Designing a nanobody against a FeoB helical domain from Methanothrix

The chemical problem at this site is a mostly helical surface that mixes greasy side chains (methionine, leucine, isoleucine) with charged ones (glutamate, arginine, lysine). A binder has to cover the nonpolar parts without stripping water from charges it cannot pair up. The target is a FeoB cytosolic helical domain-containing protein from Methanothrix, possibly just one domain of it, and the binder is a 114-residue nanobody.

Target sequence: MPFIPAAASCGVLRLKINKVEEVIKECTALNGKYPKRWLAIKMLEGDERVMEQTRADLSSSQLAKILCIIKAGEAAIK

Starting nanobody: QVQLQESGGGLVQAGGSLRLSCAASGSSISRYVAGWYRQAPGKQREFVAISYLSLSADAGSVKGRFTISRDNAKNTVYLQMNSLEPEDTAVYYCNVAPGYVNYWGQGTQVTVSA

This is the structural model for those sequences.
Amino acid sequence: MPFIPAAASCGVLRLKINKVEEVIKECTALNGKYPKRWLAIKMLEGDERVMEQTRADLSSSQLAKILCIIKAGEAAIK
Amino acid sequence: QVQLQESGGGLVQAGGSLRLSCAASGSSISRYVAGWYRQAPGKQREFVAISYLSLSADAGSVKGRFTISRDNAKNTVYLQMNSLEPEDTAVYYCNVAPGYVNYWGQGTQVTVSA
């Protein structure tokens, strides 16, 4: 088991959380519905229930950005 | 290891439709991010559509004309392409990203004639 990935994953995960949170902050339809950082974390975790509940509040562009952020490195922690 | 094979490309008139398929083998892709990308001559590879679990999204450049979908029982990802325009002419690539490893297919040519 590679030792370095756990430490690098902490920094990489924080960066991804920040990036998803920034997309969420731009979505006015989500204002007041969820803690934004909590929502970012839930989306990165692949929480299908939370993602389905928020799908209608995200534009197609915002959703694409979020899914691309998930793609870029979440599986590196596997 | 995952191996991806695209199919369904070809020549089609403007306004027509095609359905691309990406069959995966080696392991299940049901919980992996899957996507479609395209590359026209002289241009960089461009995002088209992405799917993760029950969610999907497409690029603004395709103007809602393309739909990504999955059939997990067949371990296959699809791209339904409607209202095709000559500007959609490109090689289309399937991508599956389990972790930090990206798997790509060889691509399938789509040519849209006026």

Every structure and binding effect here is computed, and none is measured. Residues are numbered sequentially along each chain, with no antibody numbering scheme.

In the starting model, the nanobody's CDR2 residues Ile50, Tyr52, Leu53, Leu55 and Ala57 lie across the target between Gly46 and Lys71. The binder's Val33, Tyr37, Ala97 and Asn102 gather around target Lys71, while framework Phe47 rests on target Ala64 and Cys68. Each mutant is compared with the parent sequence, meaning the best design up to that point.

1. Ser30→Arg has a favorable predicted effect on binding. The serine, in CDR1, makes no steady contact with the target, whereas arginine forms a salt bridge with target Glu48. The likely explanation is that a long, positive side chain reaches a carboxylate that serine cannot, with no existing contact to give up. This mutant becomes the parent sequence.

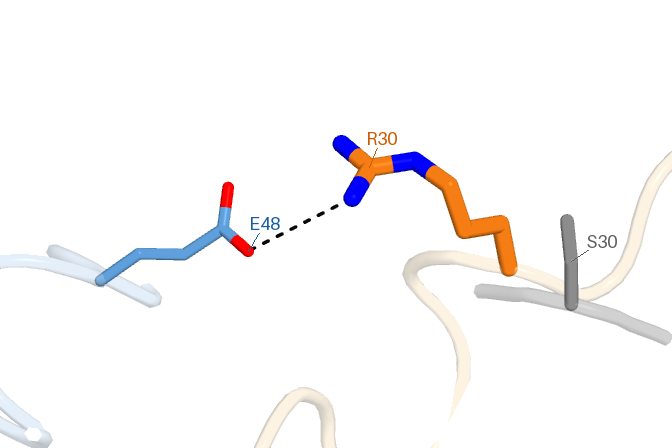
Ser30→Arg beside target Glu48, with the old side chain in gray, the new one in orange and target residues in blue. These views use one predicted model apiece and draw its polar contacts as dashes; a bond that most other predictions lack is treated as absent in the text.

2. With Leu53→Met + Ser56→Ala + Ala57→Ile, predicted affinity worsens sharply. In the parent, Leu53 packs against target Gly46, Glu48 and Met51, Ser56 grazes Leu63 and Leu67, and Ala57 sits on Leu63 and Ala64. The mutant cannot be placed reliably on the target. A branched isoleucine may be too large for the space alanine occupies, but any of these CDR2 edits could be responsible. None is kept.

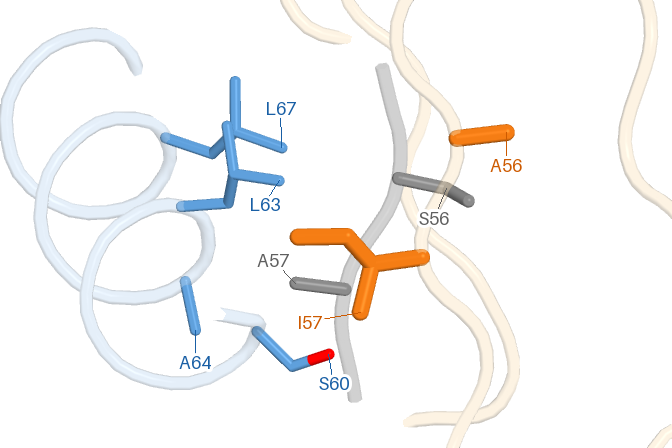
Ala57→Ile and Ser56→Ala, with target Ser60, Leu63, Ala64 and Leu67.

3. Gly99→His probably impairs binding. This CDR3 glycine only brushes target Ala72 and Gly73, and the histidine makes a similarly faint contact with target Ala6. Such marginal contacts do not explain the drop. The parent keeps its glycine.

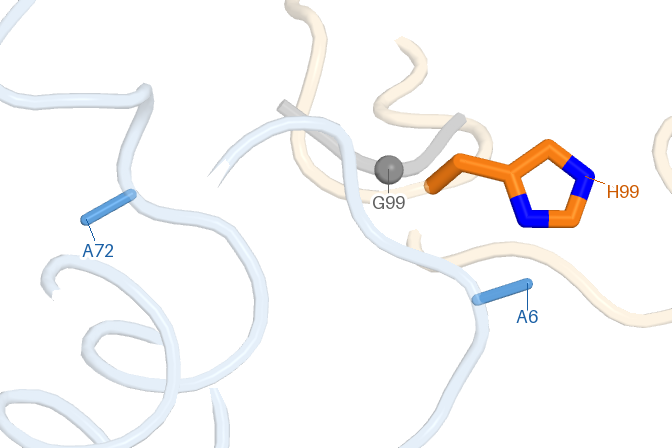
Gly99→His, with target Ala6 and Ala72.

4. Ile50→Val is predicted to bind much more weakly than the parent. Ile50, in CDR2, packs on target Leu67 and Cys68, and valine holds on to Leu67 alone. The edit removes just one methylene group, so the size of the loss suggests a close fit in which a shorter side chain leaves a costly gap. Ile50 stays.

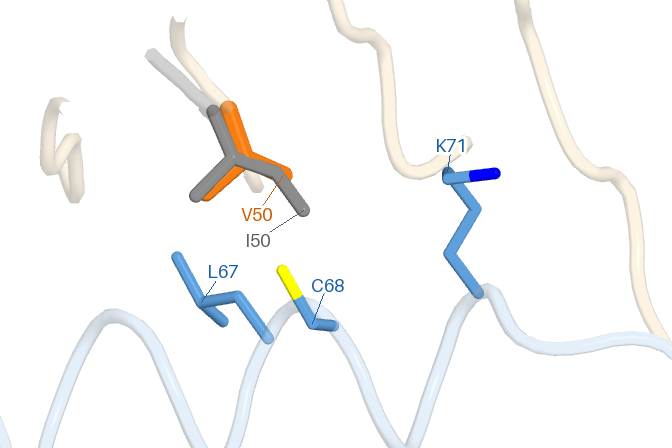
Ile50→Val, with target Leu67, Cys68 and Lys71.

5. For Arg30→Tyr + Leu53→Pro + Gly99→Arg, the computed effect is strongly unfavorable, and no dependable binding pose emerges. Tyrosine cannot reproduce the salt bridge from Arg30 to target Glu48. Proline restricts the CDR2 backbone where Leu53 had covered target Gly46, Glu48 and Met51, and arginine adds bulk and charge where Gly99 hardly met the target. Each is a plausible cost, but they cannot be separated, and all are dropped.

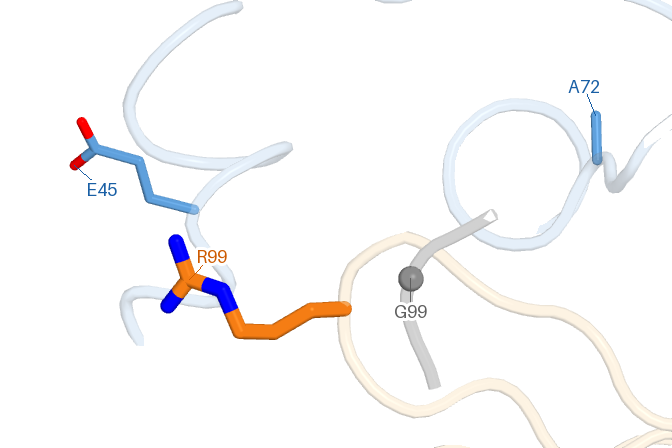
Gly99→Arg, with target Glu45 and Ala72.

6. Val33→Gly lowers predicted affinity by a wide margin. Val33, in CDR1, packs against target Ile70 and Lys71, and without it the model finds no convincing complex. Glycine removes that nonpolar surface and makes the backbone more flexible, so both the contact and the nanobody's own shape may suffer. The valine is retained.

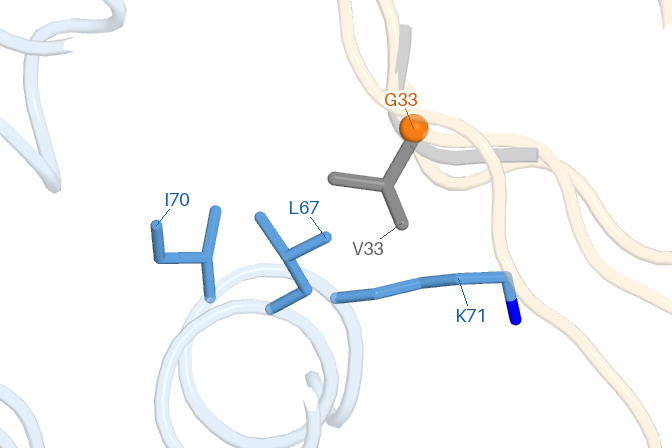
Val33→Gly, with target Leu67, Ile70 and Lys71.

7. Tyr52→Asn is expected to impair binding severely. The CDR2 tyrosine spans target Gly46, Met51, Leu67 and Ile70, a largely nonpolar patch that suits a broad ring. With asparagine, the binding pose is no longer well defined. A short polar amide presumably cannot cover this surface and finds few hydrogen-bond partners on it. Tyr52 stays.

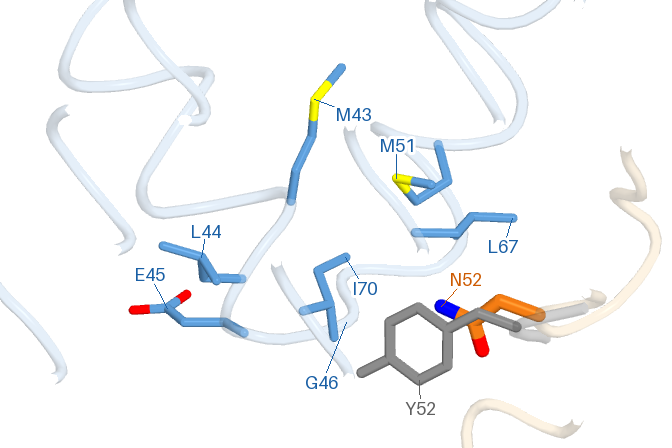
Tyr52→Asn, with target Met43, Gly46, Met51, Leu67 and Ile70 among the residues shown.

8. Leu55→Trp + Gly99→His + Asn102→Ser comes out stronger than the parent in the prediction. The binder's Leu55 touches target Met51, Arg55, Leu63 and Leu67. Tryptophan keeps those, extends to Met43, Leu58 and Ile66, and hydrogen-bonds to the backbone of Met51. In CDR3, His99 now packs on target Phe3, while Ser102 gives up the hydrogen bond that asparagine made to Lys71. Fuller coverage of the hydrophobic patch is the most appealing explanation, especially as His99 alone was unfavorable, but the tryptophan is not tested by itself. All three edits enter the parent sequence.

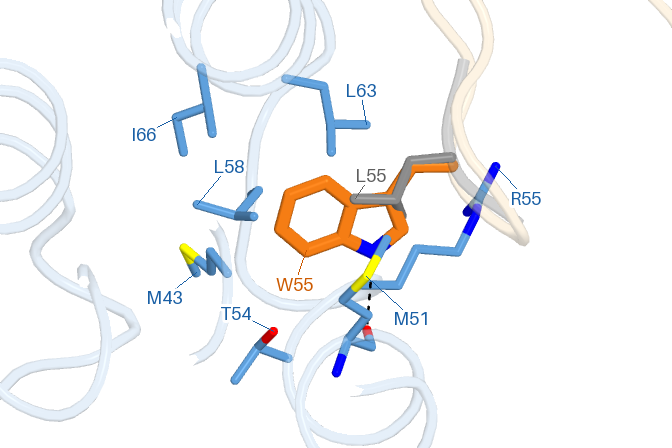
Leu55→Trp, with target Met43, Met51, Arg55, Leu58, Leu63 and Ile66 among the residues shown.

9. The predicted effect of Ala97→Asp is unfavorable. The CDR3 alanine has only a glancing contact with target Lys71. Aspartate forms a salt bridge with that lysine, packs on it and Ala72, and hydrogen-bonds to the backbone of Gly73. The contacts look better, so they do not account for the result. One possibility is that, in this parent, they fail to repay the cost of taking a carboxylate out of water. The edit is not kept.

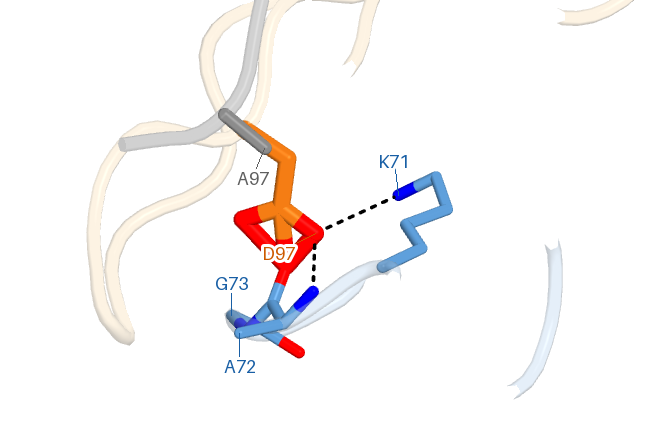
Ala97→Asp, with target Lys71, Ala72 and Gly73.

10. With Val33→Leu + Trp55→Met + Pro98→Asp, computed affinity falls steeply. Methionine keeps target Met51, Arg55 and Leu63 but loses the rest of the tryptophan's contacts. Leu33 trades target Lys71 for Leu67, and Asp98 makes a backbone-to-backbone hydrogen bond with Ala72 where proline had no steady contact. The whole pose shifts: the binder's Arg31 loses its hydrogen bonds to the backbone of target Glu45 and Gly46, and Ile50 leaves Lys71. New contacts from Phe47 to target Cys68 and from His99 to target Leu44 apparently do not compensate. The parent is unchanged.

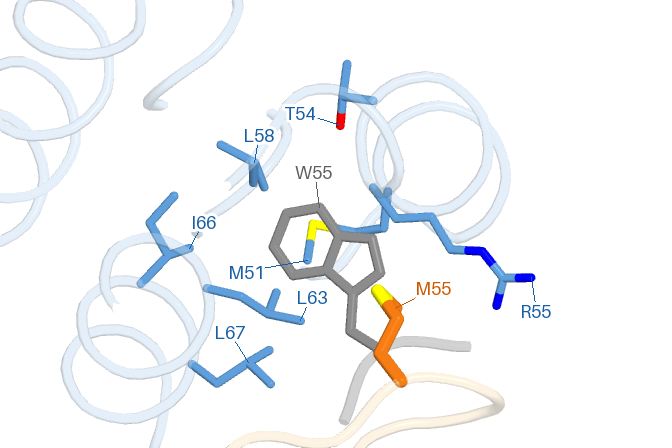
Trp55→Met, with target Met51, Arg55, Leu58, Leu63, Ile66 and Leu67 among the residues shown.

11. Val33→Leu + Trp55→Met + Ala97→Asp probably weakens binding. Leu33 keeps the valine's contacts with target Ile70 and Lys71, and Asp97 again pairs with Lys71. Met55, however, lacks the tryptophan's reach to target Met43, Leu58 and Ile66 and its hydrogen bond to Met51. Elsewhere, the binder's Ser54 picks up target Glu52 while Arg31 loses Glu45. Thinner packing may contribute, but Asp97 was already unfavorable alone, so methionine cannot be singled out. These edits are discarded.

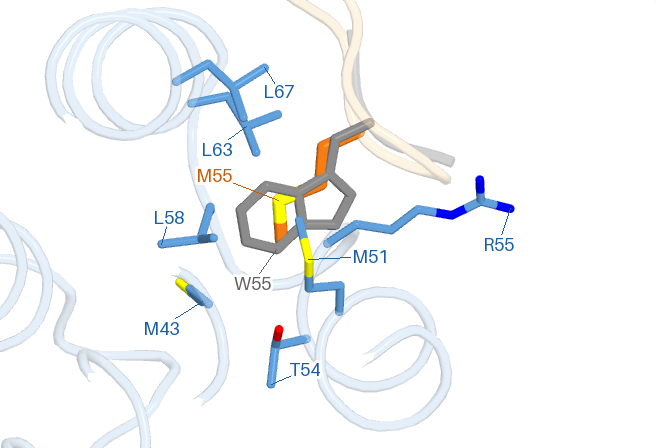
Trp55→Met, with target Met43, Met51, Arg55, Leu58, Leu63 and Leu67 among the residues shown.

12. Against the parent, Arg31→Gly + Val33→Leu + Trp55→Leu is predicted to be far weaker, with no trustworthy pose. In the parent, Arg31 of CDR1 forms a salt bridge with target Glu48 and hydrogen-bonds to the backbone of Glu45 and Gly46. Glycine has no side chain for such work, and leucine at 55 offers less surface than tryptophan. Earlier parents docked with Leu55, which casts suspicion on the loss of Arg31 or on the combination. Nothing carries forward.

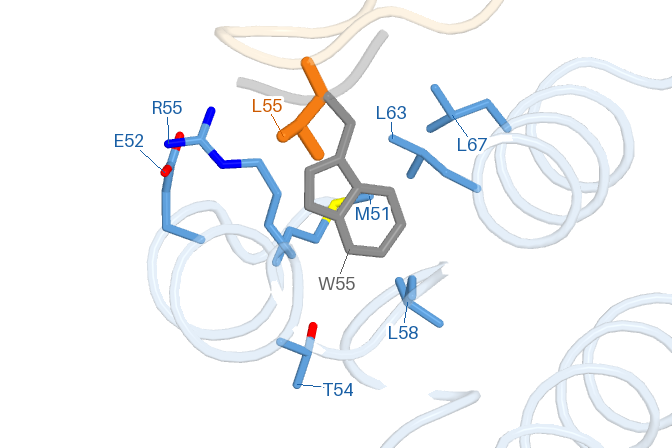
Trp55→Leu, with target Met51, Arg55, Leu58, Leu63 and Leu67 among the residues shown.

13. Val33→Leu has essentially no predicted effect on binding. Leucine keeps target Ile70 and Lys71 and adds Leu67, but the binder's Ile50 loses Cys68 and Arg31 loses its hydrogen bond to Glu45. The gains and losses seem to cancel. This also suggests that Leu33 alone does not explain the three preceding results. The parent keeps Val33.

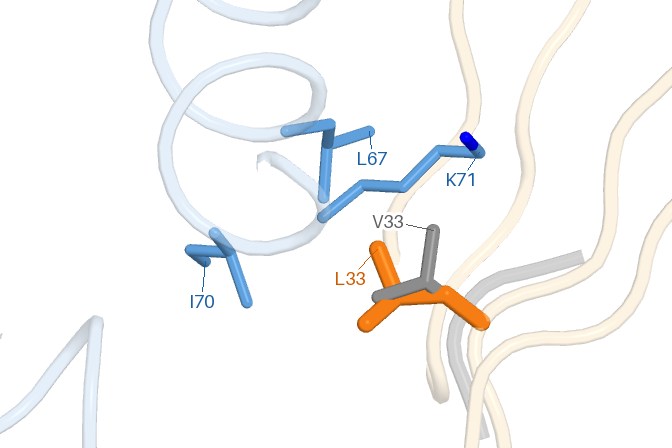
Val33→Leu, with target Leu67, Ile70 and Lys71.

14. With Trp55→Phe + Ala97→Asp + Pro98→Asp, predicted affinity improves. Phenylalanine gives up target Ile66 and the hydrogen bond to Met51, but still covers Met43, Met51, Arg55, Leu58, Leu63 and Leu67. Asp97 forms its salt bridge with target Lys71 and hydrogen-bonds to the backbone of both Ala72 and Gly73. Asp98, like the proline, has no lasting contact. The binder's Ser54 gains a hydrogen bond to the backbone of target Glu52, and Tyr37 moves from Lys71 to Ala75. Since Asp97 was unfavorable alone, context evidently matters. The smaller ring or the removal of proline may let the loops settle better, though no edit can be credited individually. This is the new parent sequence.

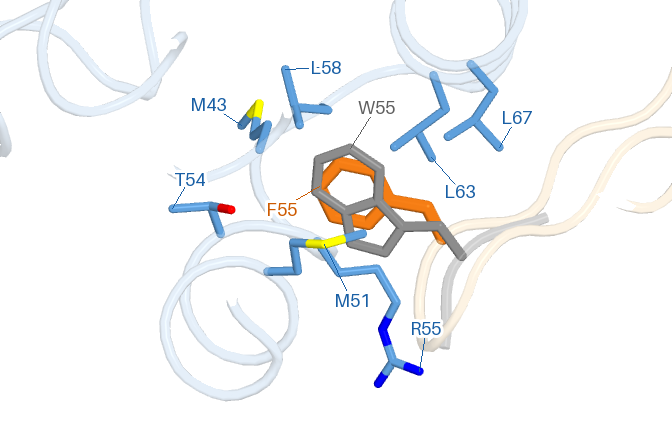
Trp55→Phe, with target Met43, Met51, Arg55, Leu58, Leu63 and Leu67 among the residues shown.

15. Val33→Leu + Phe55→Leu + Asp97→Glu is expected to do great harm to binding, and the model cannot settle on a complex. Leucine replaces the ring that covered the patch around target Met51. Glutamate keeps the charge at 97, but its extra methylene may misplace the carboxylate relative to target Lys71, Ala72 and Gly73. Leu33, tolerated in the previous parent, also adds bulk beside Lys71. The causes remain entangled, and the parent stands.

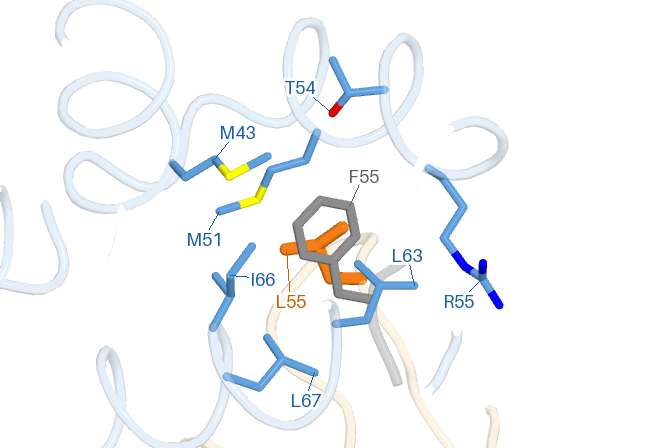
Phe55→Leu, with target Met43, Met51, Arg55, Leu63, Ile66 and Leu67 among the residues shown.

16. Arg30→Ser + Phe55→Met + His99→Gly computes as much weaker than the parent. Ser30 loses the salt bridge to target Glu48, and Met55 no longer reaches Met43 or Leu58. Position 99 only skims target Ile70 and Ala72 either way. The binder's Asp97 also loses its salt bridge to Lys71, and Arg31 its hydrogen bond to Glu45, although Tyr37 gains a hydrogen bond to Lys71. Losing charge pairs and nonpolar coverage together plausibly explains the drop. These edits are not kept.

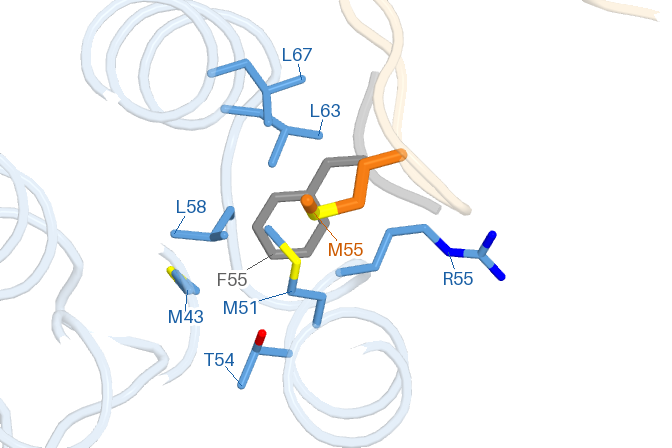
Phe55→Met, with target Met43, Met51, Arg55, Leu58, Leu63 and Leu67 among the residues shown.

The best design overall is mutant 14, which differs from the start by Ser30→Arg + Leu55→Phe + Ala97→Asp + Pro98→Asp + Gly99→His + Asn102→Ser. It is predicted to bind far better than the starting nanobody, with a confidently modelled interface.

Final sequence: QVQLQESGGGLVQAGGSLRLSCAASGSSIRRYVAGWYRQAPGKQREFVAISYLSFSADAGSVKGRFTISRDNAKNTVYLQMNSLEPEDTAVYYCNVDDHYVSYWGQGTQVTVSA

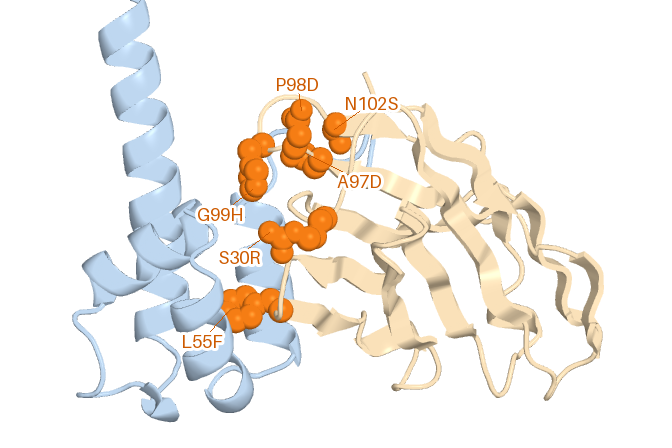
The final complex, with the target in pale blue, the binder in pale orange and the side chains that differ from the start as orange spheres.

For this target, the predictions favor a well-filled hydrophobic center with complementary charges on either side. In the center, the binder needs the full length of Ile50 against target Leu67 and Cys68, a broad ring such as Tyr52 over Met51 and Ile70, and an aliphatic side chain, valine or leucine, at 33. The best designs also put an aromatic residue at binder position 55, reaching target Met43 and Leu58, although that position was only ever changed alongside others.

On one side, target Glu48 favors positive partners: Arg30 helps on its own, and Arg31 adds a salt bridge and bonds to the nearby backbone. On the other, target Lys71 and the backbone after it take the binder's Asp97, with Asn95 also hydrogen-bonding to the lysine. That aspartate appears in an improved design only together with Phe55 and Asp98, so a new salt bridge is no guarantee of a predicted gain.

The predictions argue against shrinking binder positions 33, 50 or 52. On the weaker evidence of combined edits, they also discourage removing either CDR1 arginine, giving up the ring at 55, lengthening Asp97, or disturbing Leu53 and Ala57.